Nanobody edits against Gar1

A protein surface built largely from beta strands, with oily and charged side chains lying side by side, asks a binder to cover the hydrophobic groups without leaving nearby charges buried and unpaired. That is the problem at this site on Gar1, a component of the H/ACA RNA-protein complex. All structures and binding outcomes described here come from computational prediction, and none has been measured.

Target sequence: MRRVGTVVRTAQGLAVLRADESDESHDTDDPDDRYRDEIGTPVLDDSLEEVGRVVDVFGPVDRPFLAVTPDDDVHLPSLVGGTLYAR

Starting nanobody: QVQLVESGGGMVQPGGSLRLSCAASGFTFSKYNMHWVRRAPGKGPEWVSTIIGDGGSAYYADSVKGRFTISRDNAKNTLYLQMNSLKPEDTALYYCAKIQFDDGYGYEAYYYWGQGTQVTVSS

A model of the two together, with the target as the first chain:
């Protein structure tokens, strides 16, 4: 279980995360590899319930934002301020 | 000004196929990942598929894998969704979307959508 990021906002059906400062994704000078690695990743809340999936990555290379589309029946505004995780 | 115009929707029987198109303008199309998102009656937006800006990689929701194919033509600024083996649960308004990353005032990013094109799969 690893931290993916913290939900900083929701808008129009998306949760927007600020990614954790992890360097284990490692290919620091190649943002295309990072983008490809993150898209499609399922994410879980603090209760270890799957809440959505990463669908886009953008912003600064060293600490990007992630767009997460919620699973059905997820109450998107309740995620704000929370941390999301990946297996 | 960003514009996304979806087309190609319609009525089809279960098992049928449709091809959706999205004409994009007002931004450098090839620099952005593009998405299809759908909204069924009484439901919120559901992500369907994403294609990377260079067209090299595509990702799909589990519910459509193996049936839908996203593609793009960067020379024509056009996004496509080929939908095969359609099911009644695929009935929805389908939107072409990009992630709009805007100023720091309150919003970090959100989907920018077109008007949508209706897909109806009648049983």
């Amino acid at each position: 279980m690893r931290r993916v990021g913290t939900v900083v906002r929701t808008a129009q059906g998306l949760a927007v995360l600020r990614a954790d400062e992890s360097d284990e994704s490692h290919d620091t000078d190649d943002p295309d590899d990072r983008y490809r690695d993150e898209i499609g990743t399922p994410v879980l809340d603090d209760s270890l319930e799957e809440v959505g999936r990463v669908v886009d990555v953008f912003g600064p290379v060293d600490r990007p934002f992630l767009a997460v589309t919620p699973d059905d029946d997820v109450h998107l505004p309740s995620l704000v301020g929370g941390t999301l995780y990946a297996r | 000004q960003v514009q996304l115009v979806e087309s190609g929707g319609g009525m089809v029987q279960p098992g049928g196929s449709l091809r959706l198109s999205c004409a994009a303008s007002g931004f450098t199309f090839s620099k952005y990942n593009m998405h299809w998102v759908r909204r069924a009656p009484g439901k919120g937006p559901e992500w369907v598929s994403t294609i990377i800006g260079d067209g090299g990689s595509a990702y799909y929701a589990d519910s459509v894998k193996g049936r839908f194919t996203i593609s793009r033509d960067n020379a024509k600024n056009t996004l496509y969704l080929q939908m095969n083996s359609l099911k009644p649960e695929d009935t929805a308004l389908y939107y072409c979307a990009k992630i709009q990353f805007d100023d720091g005032y309150g919003y970090e990013a959100y989907y920018y959508w077109g008007q949508g094109t209706q897909v109806t799969v009648s049983s």

Residues are numbered sequentially along each chain, not by an antibody scheme. In the starting binder, N33 and H35 of CDR1 hydrogen bond to target D56, CDR2 lies against target I39, and CDR3 covers target L14, F58 and F65. From the framework, W47 rests on target R53, V55 and T69, and D62 forms a salt bridge with that arginine. Each mutant is made from and compared with the current lead, initially this design. Edits always refer to the binder.

E108D, in CDR3, is predicted to leave binding about the same. The glutamate only grazes target R9 and V16, whereas the shorter aspartate forms a salt bridge with R9, and binder F101 gains contact with target G59. The ion pair may do little more than repay the cost of displacing water. The edit is not kept.

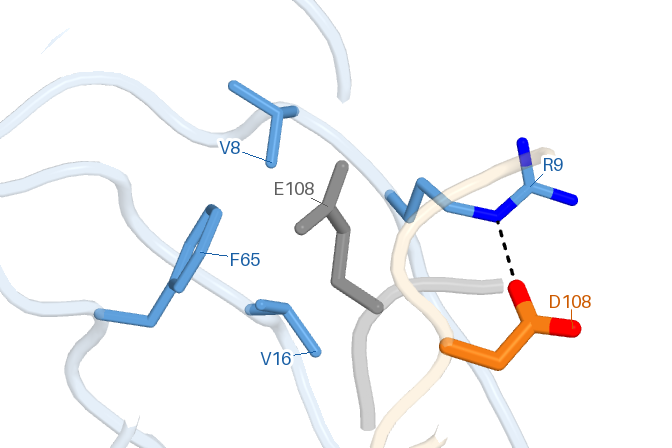
E108D beside target V8, R9, V16 and F65, with the old side chain in gray, the new one in orange and target residues in blue. Each close-up shows one of several predicted models, with close polar atoms joined by dashes; a bond that most other predictions lack is treated as absent in the text.

Y107G, also in CDR3, makes little difference to expected binding. The tyrosine just brushes target R9, so there is little side chain contact to lose, and glycine makes only faint contacts around target F58 and F65. Binder Y59 loses its hydrogen bond to the target R36 backbone. The current lead stands.

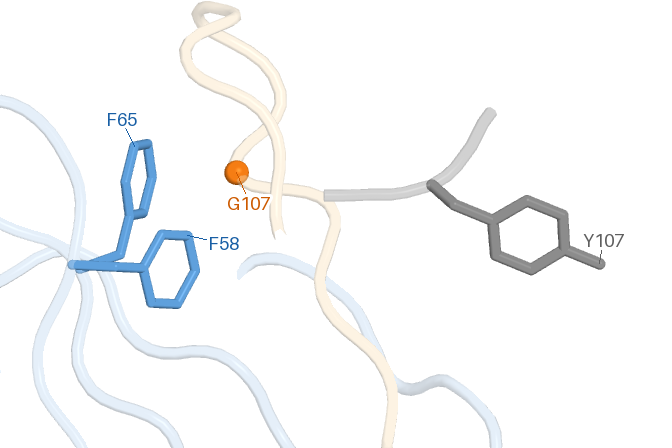
Y107G near target F58 and F65, with the old binder laid onto the new pose.

The mutant combining N33Y in CDR1 with I99A in CDR3 is expected to be a far weaker binder and is dropped. It cannot be placed reliably on the target. The edits replace a hydrogen bond partner of target D56 with a bulky ring and trim a side chain that covers target L14, D56 and F58. Either could be responsible.

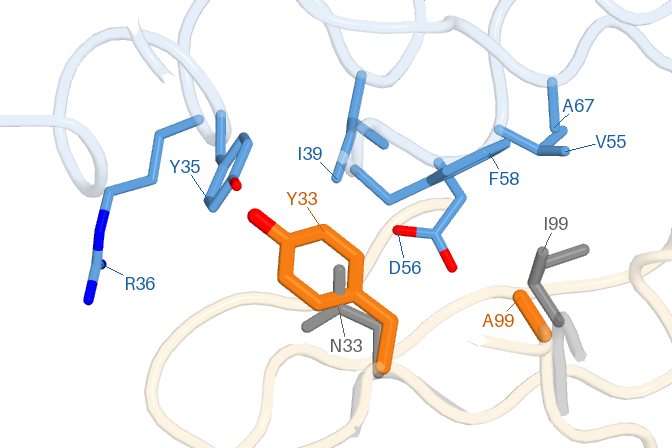
N33Y and I99A laid onto the earlier design's pose, near target I39, V55, D56 and F58.

Together, H35A in CDR1 and Y107F in CDR3 are predicted to diminish binding greatly, again with no dependable pose, and neither is kept. Alanine cannot reproduce the histidine's hydrogen bond to target D56. Since binder position 107 tolerates even glycine, H35A is the likelier cause, although it is not tested alone.

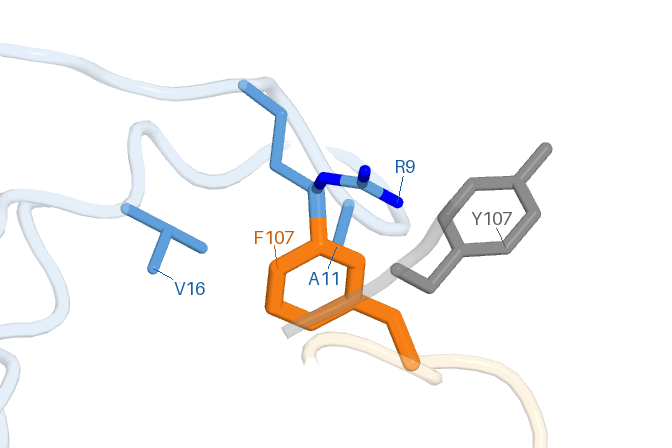
The Y107F edit, with target R9, A11 and V16.

With F101Y in CDR3, predicted binding is essentially unchanged. The ring stays on target F58 and exchanges contact with target F65 for G59. The added hydroxyl finds no hydrogen bond partner on the target, which may be why it brings no benefit. Phenylalanine stays in the current lead.

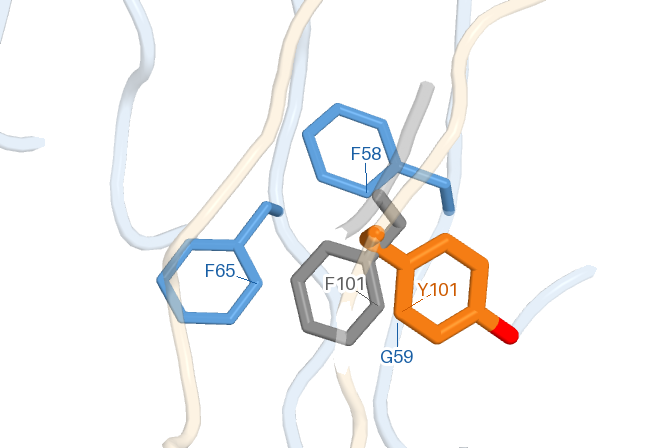
F101Y beside target F58, G59 and F65.

N33Y alone is expected to give a much weaker binder and is discarded. No reliable pose emerges, so this edit suffices to produce the kind of loss seen with I99A present, and the effect of I99A remains unknown. The small asparagine amide hydrogen bonds to target D56, and tyrosine is probably too long and bulky to take its place.

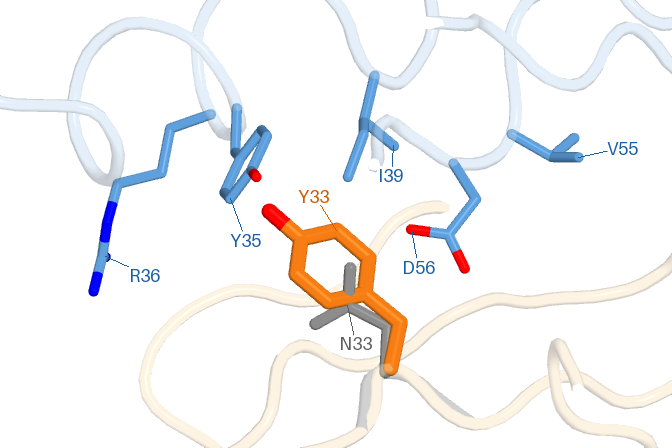
N33Y laid onto the earlier design's pose, among target Y35, R36, I39, V55 and D56.

T50V, in CDR2, is predicted to boost binding and becomes the current lead. Threonine rests against target I39, while valine only skims I39 and V55. The gains lie elsewhere: binder H35 meets target V55, binder I52 meets target I39 and binder P45 meets target Q12, although W47 and Y59 let go of target R53 and R36, respectively. Replacing a hydroxyl with a methyl beside hydrophobic residues may let the whole face settle differently.

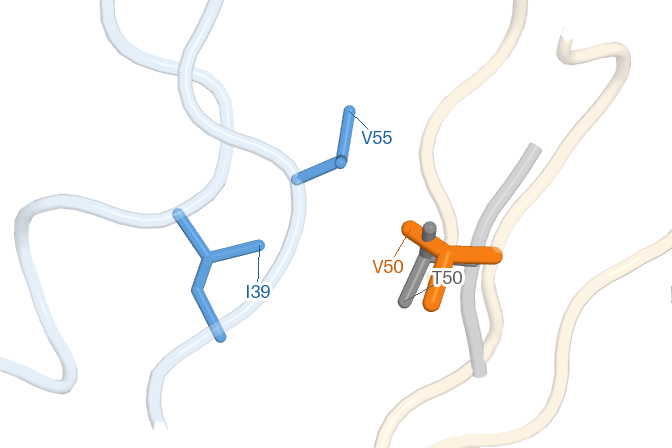
T50V next to target I39 and V55.

The CDR3 mutant I99L is expected to be a weaker binder and is set aside. Leucine retains the isoleucine's contacts with target D56 and F58 and adds target L14, but binder Y111 loses its backbone hydrogen bond to target Q12. Moving the side chain's branch point may disturb the rest of the loop.

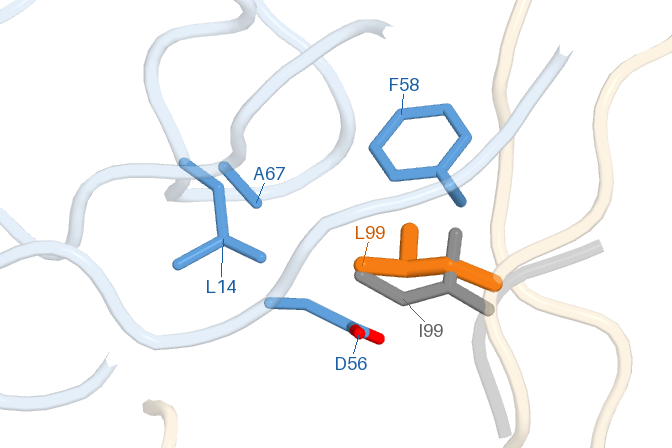
I99L among target L14, D56, F58 and A67.

Y107F on its own has no appreciable effect on predicted binding and is not adopted. In the current lead, the tyrosine now lies on target F65 and hydrogen bonds through its backbone to target R9. Phenylalanine does both, so the hydroxyl appears dispensable here. This adds to the suspicion that H35A caused the earlier double mutant's loss.

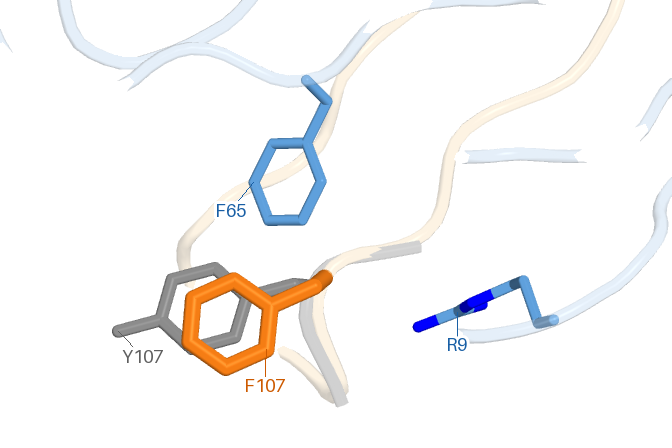
Y107F with target R9 and F65.

Expected binding also holds level with Y59S in CDR2. The tyrosine covers target I39 and G40, which serine hardly reaches. Meanwhile binder W47 regains target R53 and binder A109 meets target V16, perhaps offsetting the missing ring. The current lead keeps its tyrosine.

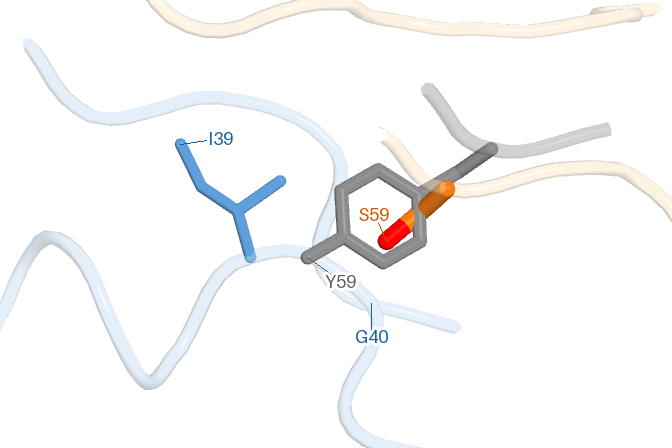
Y59S beside target I39 and G40.

G106W, in CDR3, is expected to make a stronger binder and is carried forward with T50V. Glycine has only a glancing contact with target R9, whereas tryptophan spreads over target F58, G59, P60 and F65, taking over all but F58 from binder F101. Binder Y107 gains packing and a hydrogen bond at target V8, and the binder Y60 backbone bonds to target R53. The broad indole plausibly suits this patch, where a glycine leaves room among nonpolar rings.

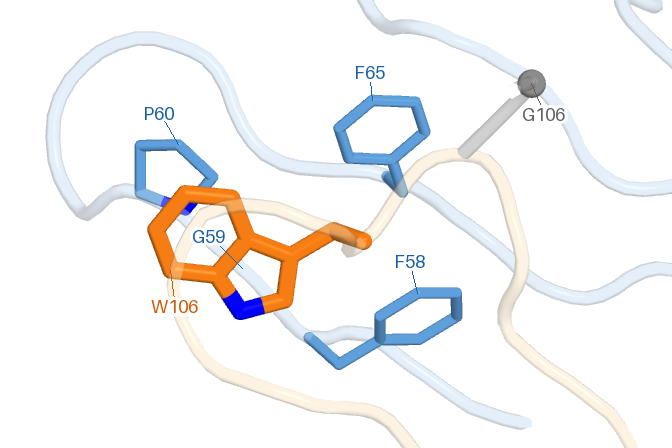
G106W with target F58, G59, P60 and F65, the old binder laid onto the new pose.

Pairing V50F in CDR2 with E108S in CDR3 is predicted to diminish binding sharply, and the pair is rejected. Without a trustworthy pose, the new contacts are unknown. The glutamate scarcely reaches target R9, so the more plausible cause is a phenyl ring crowding the space beside target I39 and V55, though the edits are not separated.

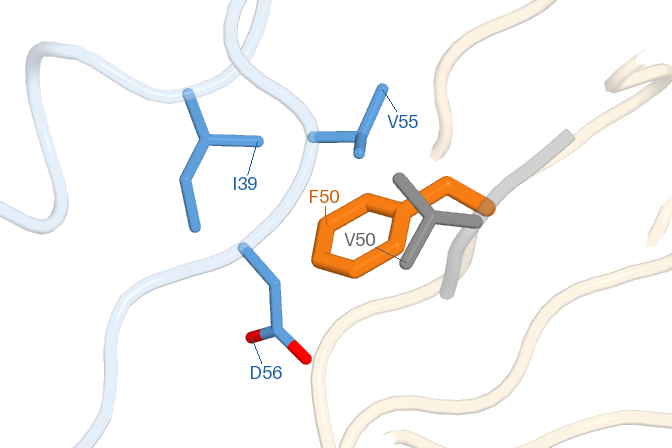
The V50F edit, with target I39, V55 and D56.

Y110H, in CDR3, leaves predicted binding about where it is and is not kept. Tyrosine brushes target A11 and Q12, and histidine brushes only Q12. Neither ring engages the target closely, which fits a position on the rim of the interface.

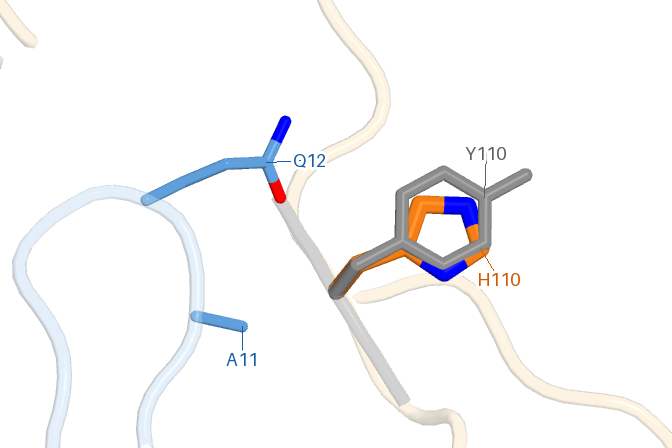
Y110H near target A11 and Q12.

Y107G, now made alongside binder W106, is expected to bind about as well as the current lead. The ring's packing on target V8, R9 and F65 disappears, along with its hydrogen bond to V8, but the backbone bond to R9 survives. Binder W106 withdraws from target F58, G59 and P60, while binder F101 returns to G59 and P60. The loop's aromatic residues seem able to cover for one another. The edit is not taken up.

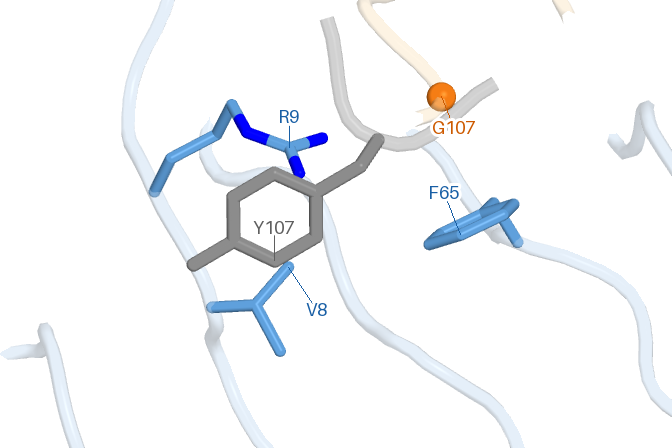
Y107G with target V8, R9 and F65.

I52T in CDR2 and F101V in CDR3 are together predicted to boost binding, and both enter the current lead. Threonine touches target I39 more lightly than isoleucine does, and valine keeps the phenylalanine's contact with target F58. Binder Y59 gains a hydrogen bond to the target I39 backbone, and binder E46 no longer sits near the like charge of target D72. Against that, binder W106 leaves target F58 and binder Y107 loses its bond to target V8. Smaller side chains may allow better seating, but neither edit can be credited alone.

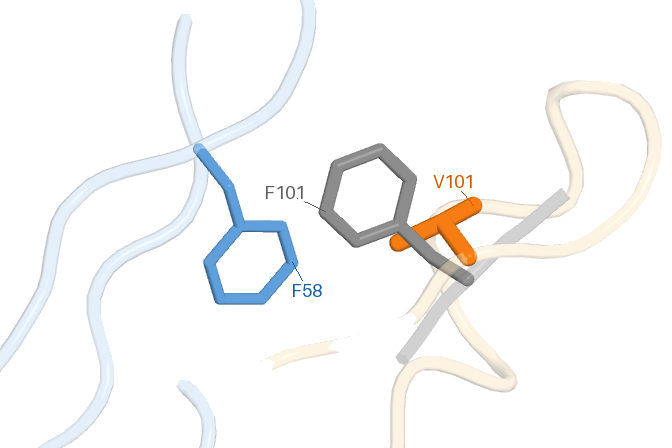
The F101V edit, beside target F58.

A much weaker binder is expected from H35P in CDR1 with I99W in CDR3, and the mutant is dropped. Proline makes no lasting target contact, giving up the hydrogen bond to target D56, and tryptophan keeps target F58 but not D56. The binder shifts, and its N33 also stops packing against that aspartate. Loss of a polar partner, backbone strain from proline and the indole's bulk could all contribute.

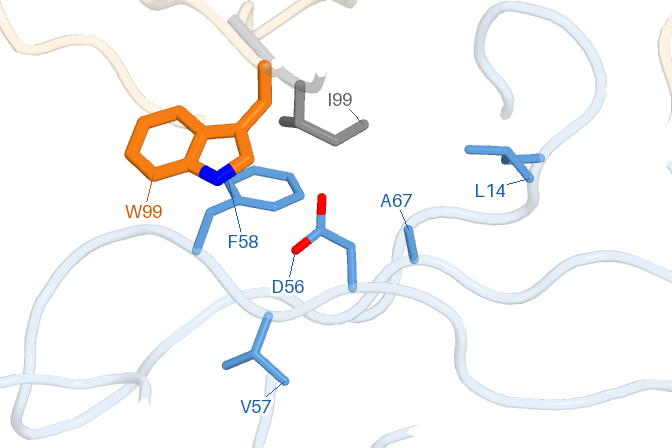
The I99W edit, among target L14, D56, V57, F58 and A67.

V101I, in CDR3, is predicted to diminish binding, so valine stays. Both side chains lie on target F58, and that contact does not explain the difference. Farther away, binder Y60 and D62 lose their hydrogen bond and salt bridge to target R53, and binder N33 loses packing on target D56, although binder Y111 gains a bond to D56. The extra carbon may subtly alter how the binder sits.

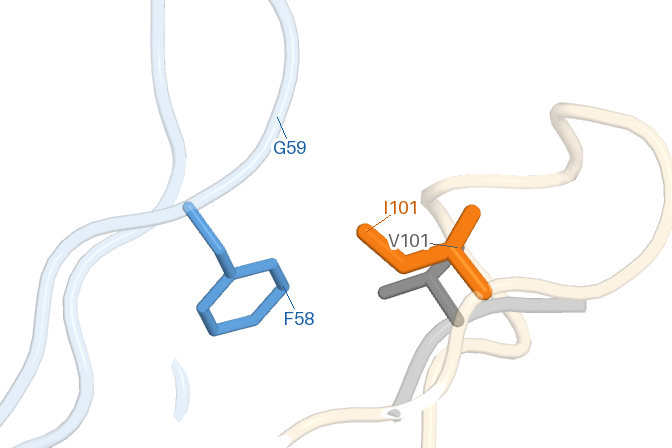
V101I next to target F58 and G59.

Combining V50A in CDR2 with Y107V in CDR3 is expected to yield a far weaker binder, and neither edit is retained. Alanine has no stable contact with the target, and valine at 107 keeps target F65 but loses V8 and the hydrogen bonds to target R9 and R18. The binder moves, breaking its Y60 and D62 links to target R53, and a new salt bridge from binder E108 to target R9 does not compensate. Earlier tolerance at 107 points toward V50A, though a branched valine could also distort the loop.

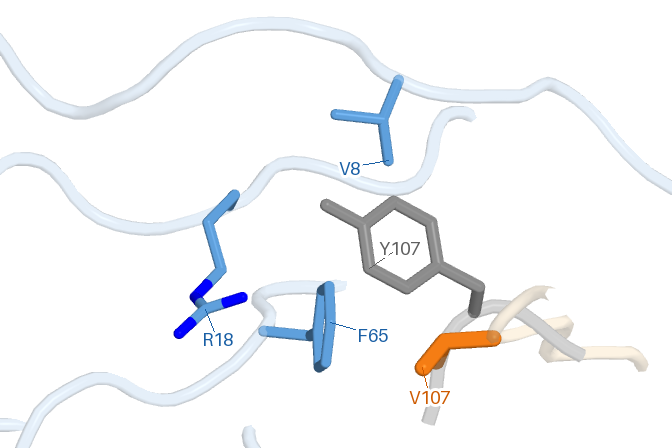
The Y107V edit, with target V8, R18 and F65.

W106Y with A109W, both in CDR3, is predicted to diminish binding severely and is not kept. Tyrosine holds target F65 but leaves G59 and P60. The new tryptophan keeps the backbone bond to target R9 and extends from target F58 onto G59 and F65. Binder V101, Y107 and D62 lose their hold on target F58, V8 and R53, respectively. A large ring at 109 may displace its neighbors, but its effect cannot be separated from that of shrinking 106.

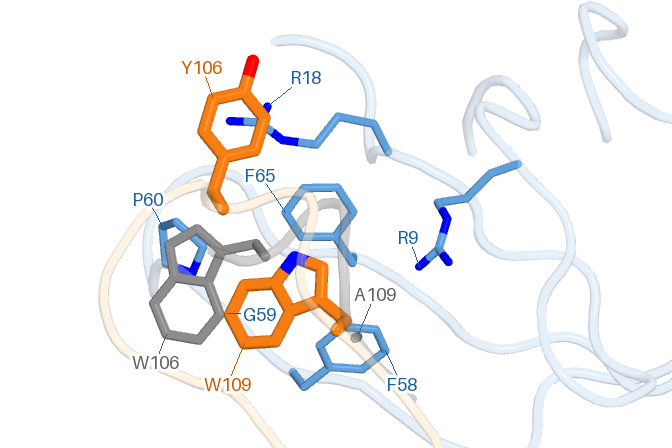
A109W and W106Y among target R9, R18, F58, G59, P60 and F65.

The best design overall carries T50V, I52T, F101V and G106W, and is expected to be a far stronger binder than the starting nanobody. Its interface is predicted with confidence.

Final sequence: QVQLVESGGGMVQPGGSLRLSCAASGFTFSKYNMHWVRRAPGKGPEWVSVITGDGGSAYYADSVKGRFTISRDNAKNTLYLQMNSLKPEDTALYYCAKIQVDDGYWYEAYYYWGQGTQVTVSS

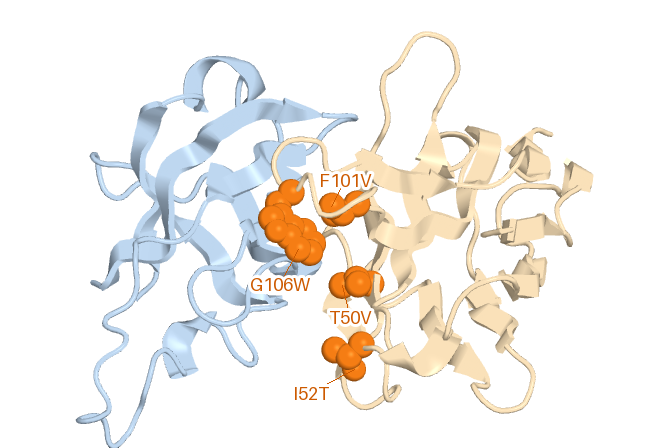
The whole final complex, with the target in pale blue, the binder in pale orange and the side chains that differ from the start as orange spheres.

The predictions favor a binder that gives target D56 compact polar partners, N33 and H35, with I99 packed alongside. Over the target's F58, G59, P60 and F65 patch, they favor a broad tryptophan at binder position 106, accompanied in the best design by the small V101 and A109. Near target I39 and V55, valine is the preferred residue tried at binder position 50, and threonine at 52 is supported only together with V101. The framework also carries the interface, with W47 on target V55 and T69 and with Y60 and D62 holding target R53, while the CDR3 backbone bonds to target R9 and Q12.

Binder positions 59, 107, 108 and 110 tolerate the single edits tried but show no predicted gain. The edits to avoid are tyrosine at 33, leucine at 99 and isoleucine in place of valine at 101. On the less direct evidence of double mutants, the predictions also discourage replacing H35, making position 50 much larger or smaller, and placing tryptophan at 99 or 109.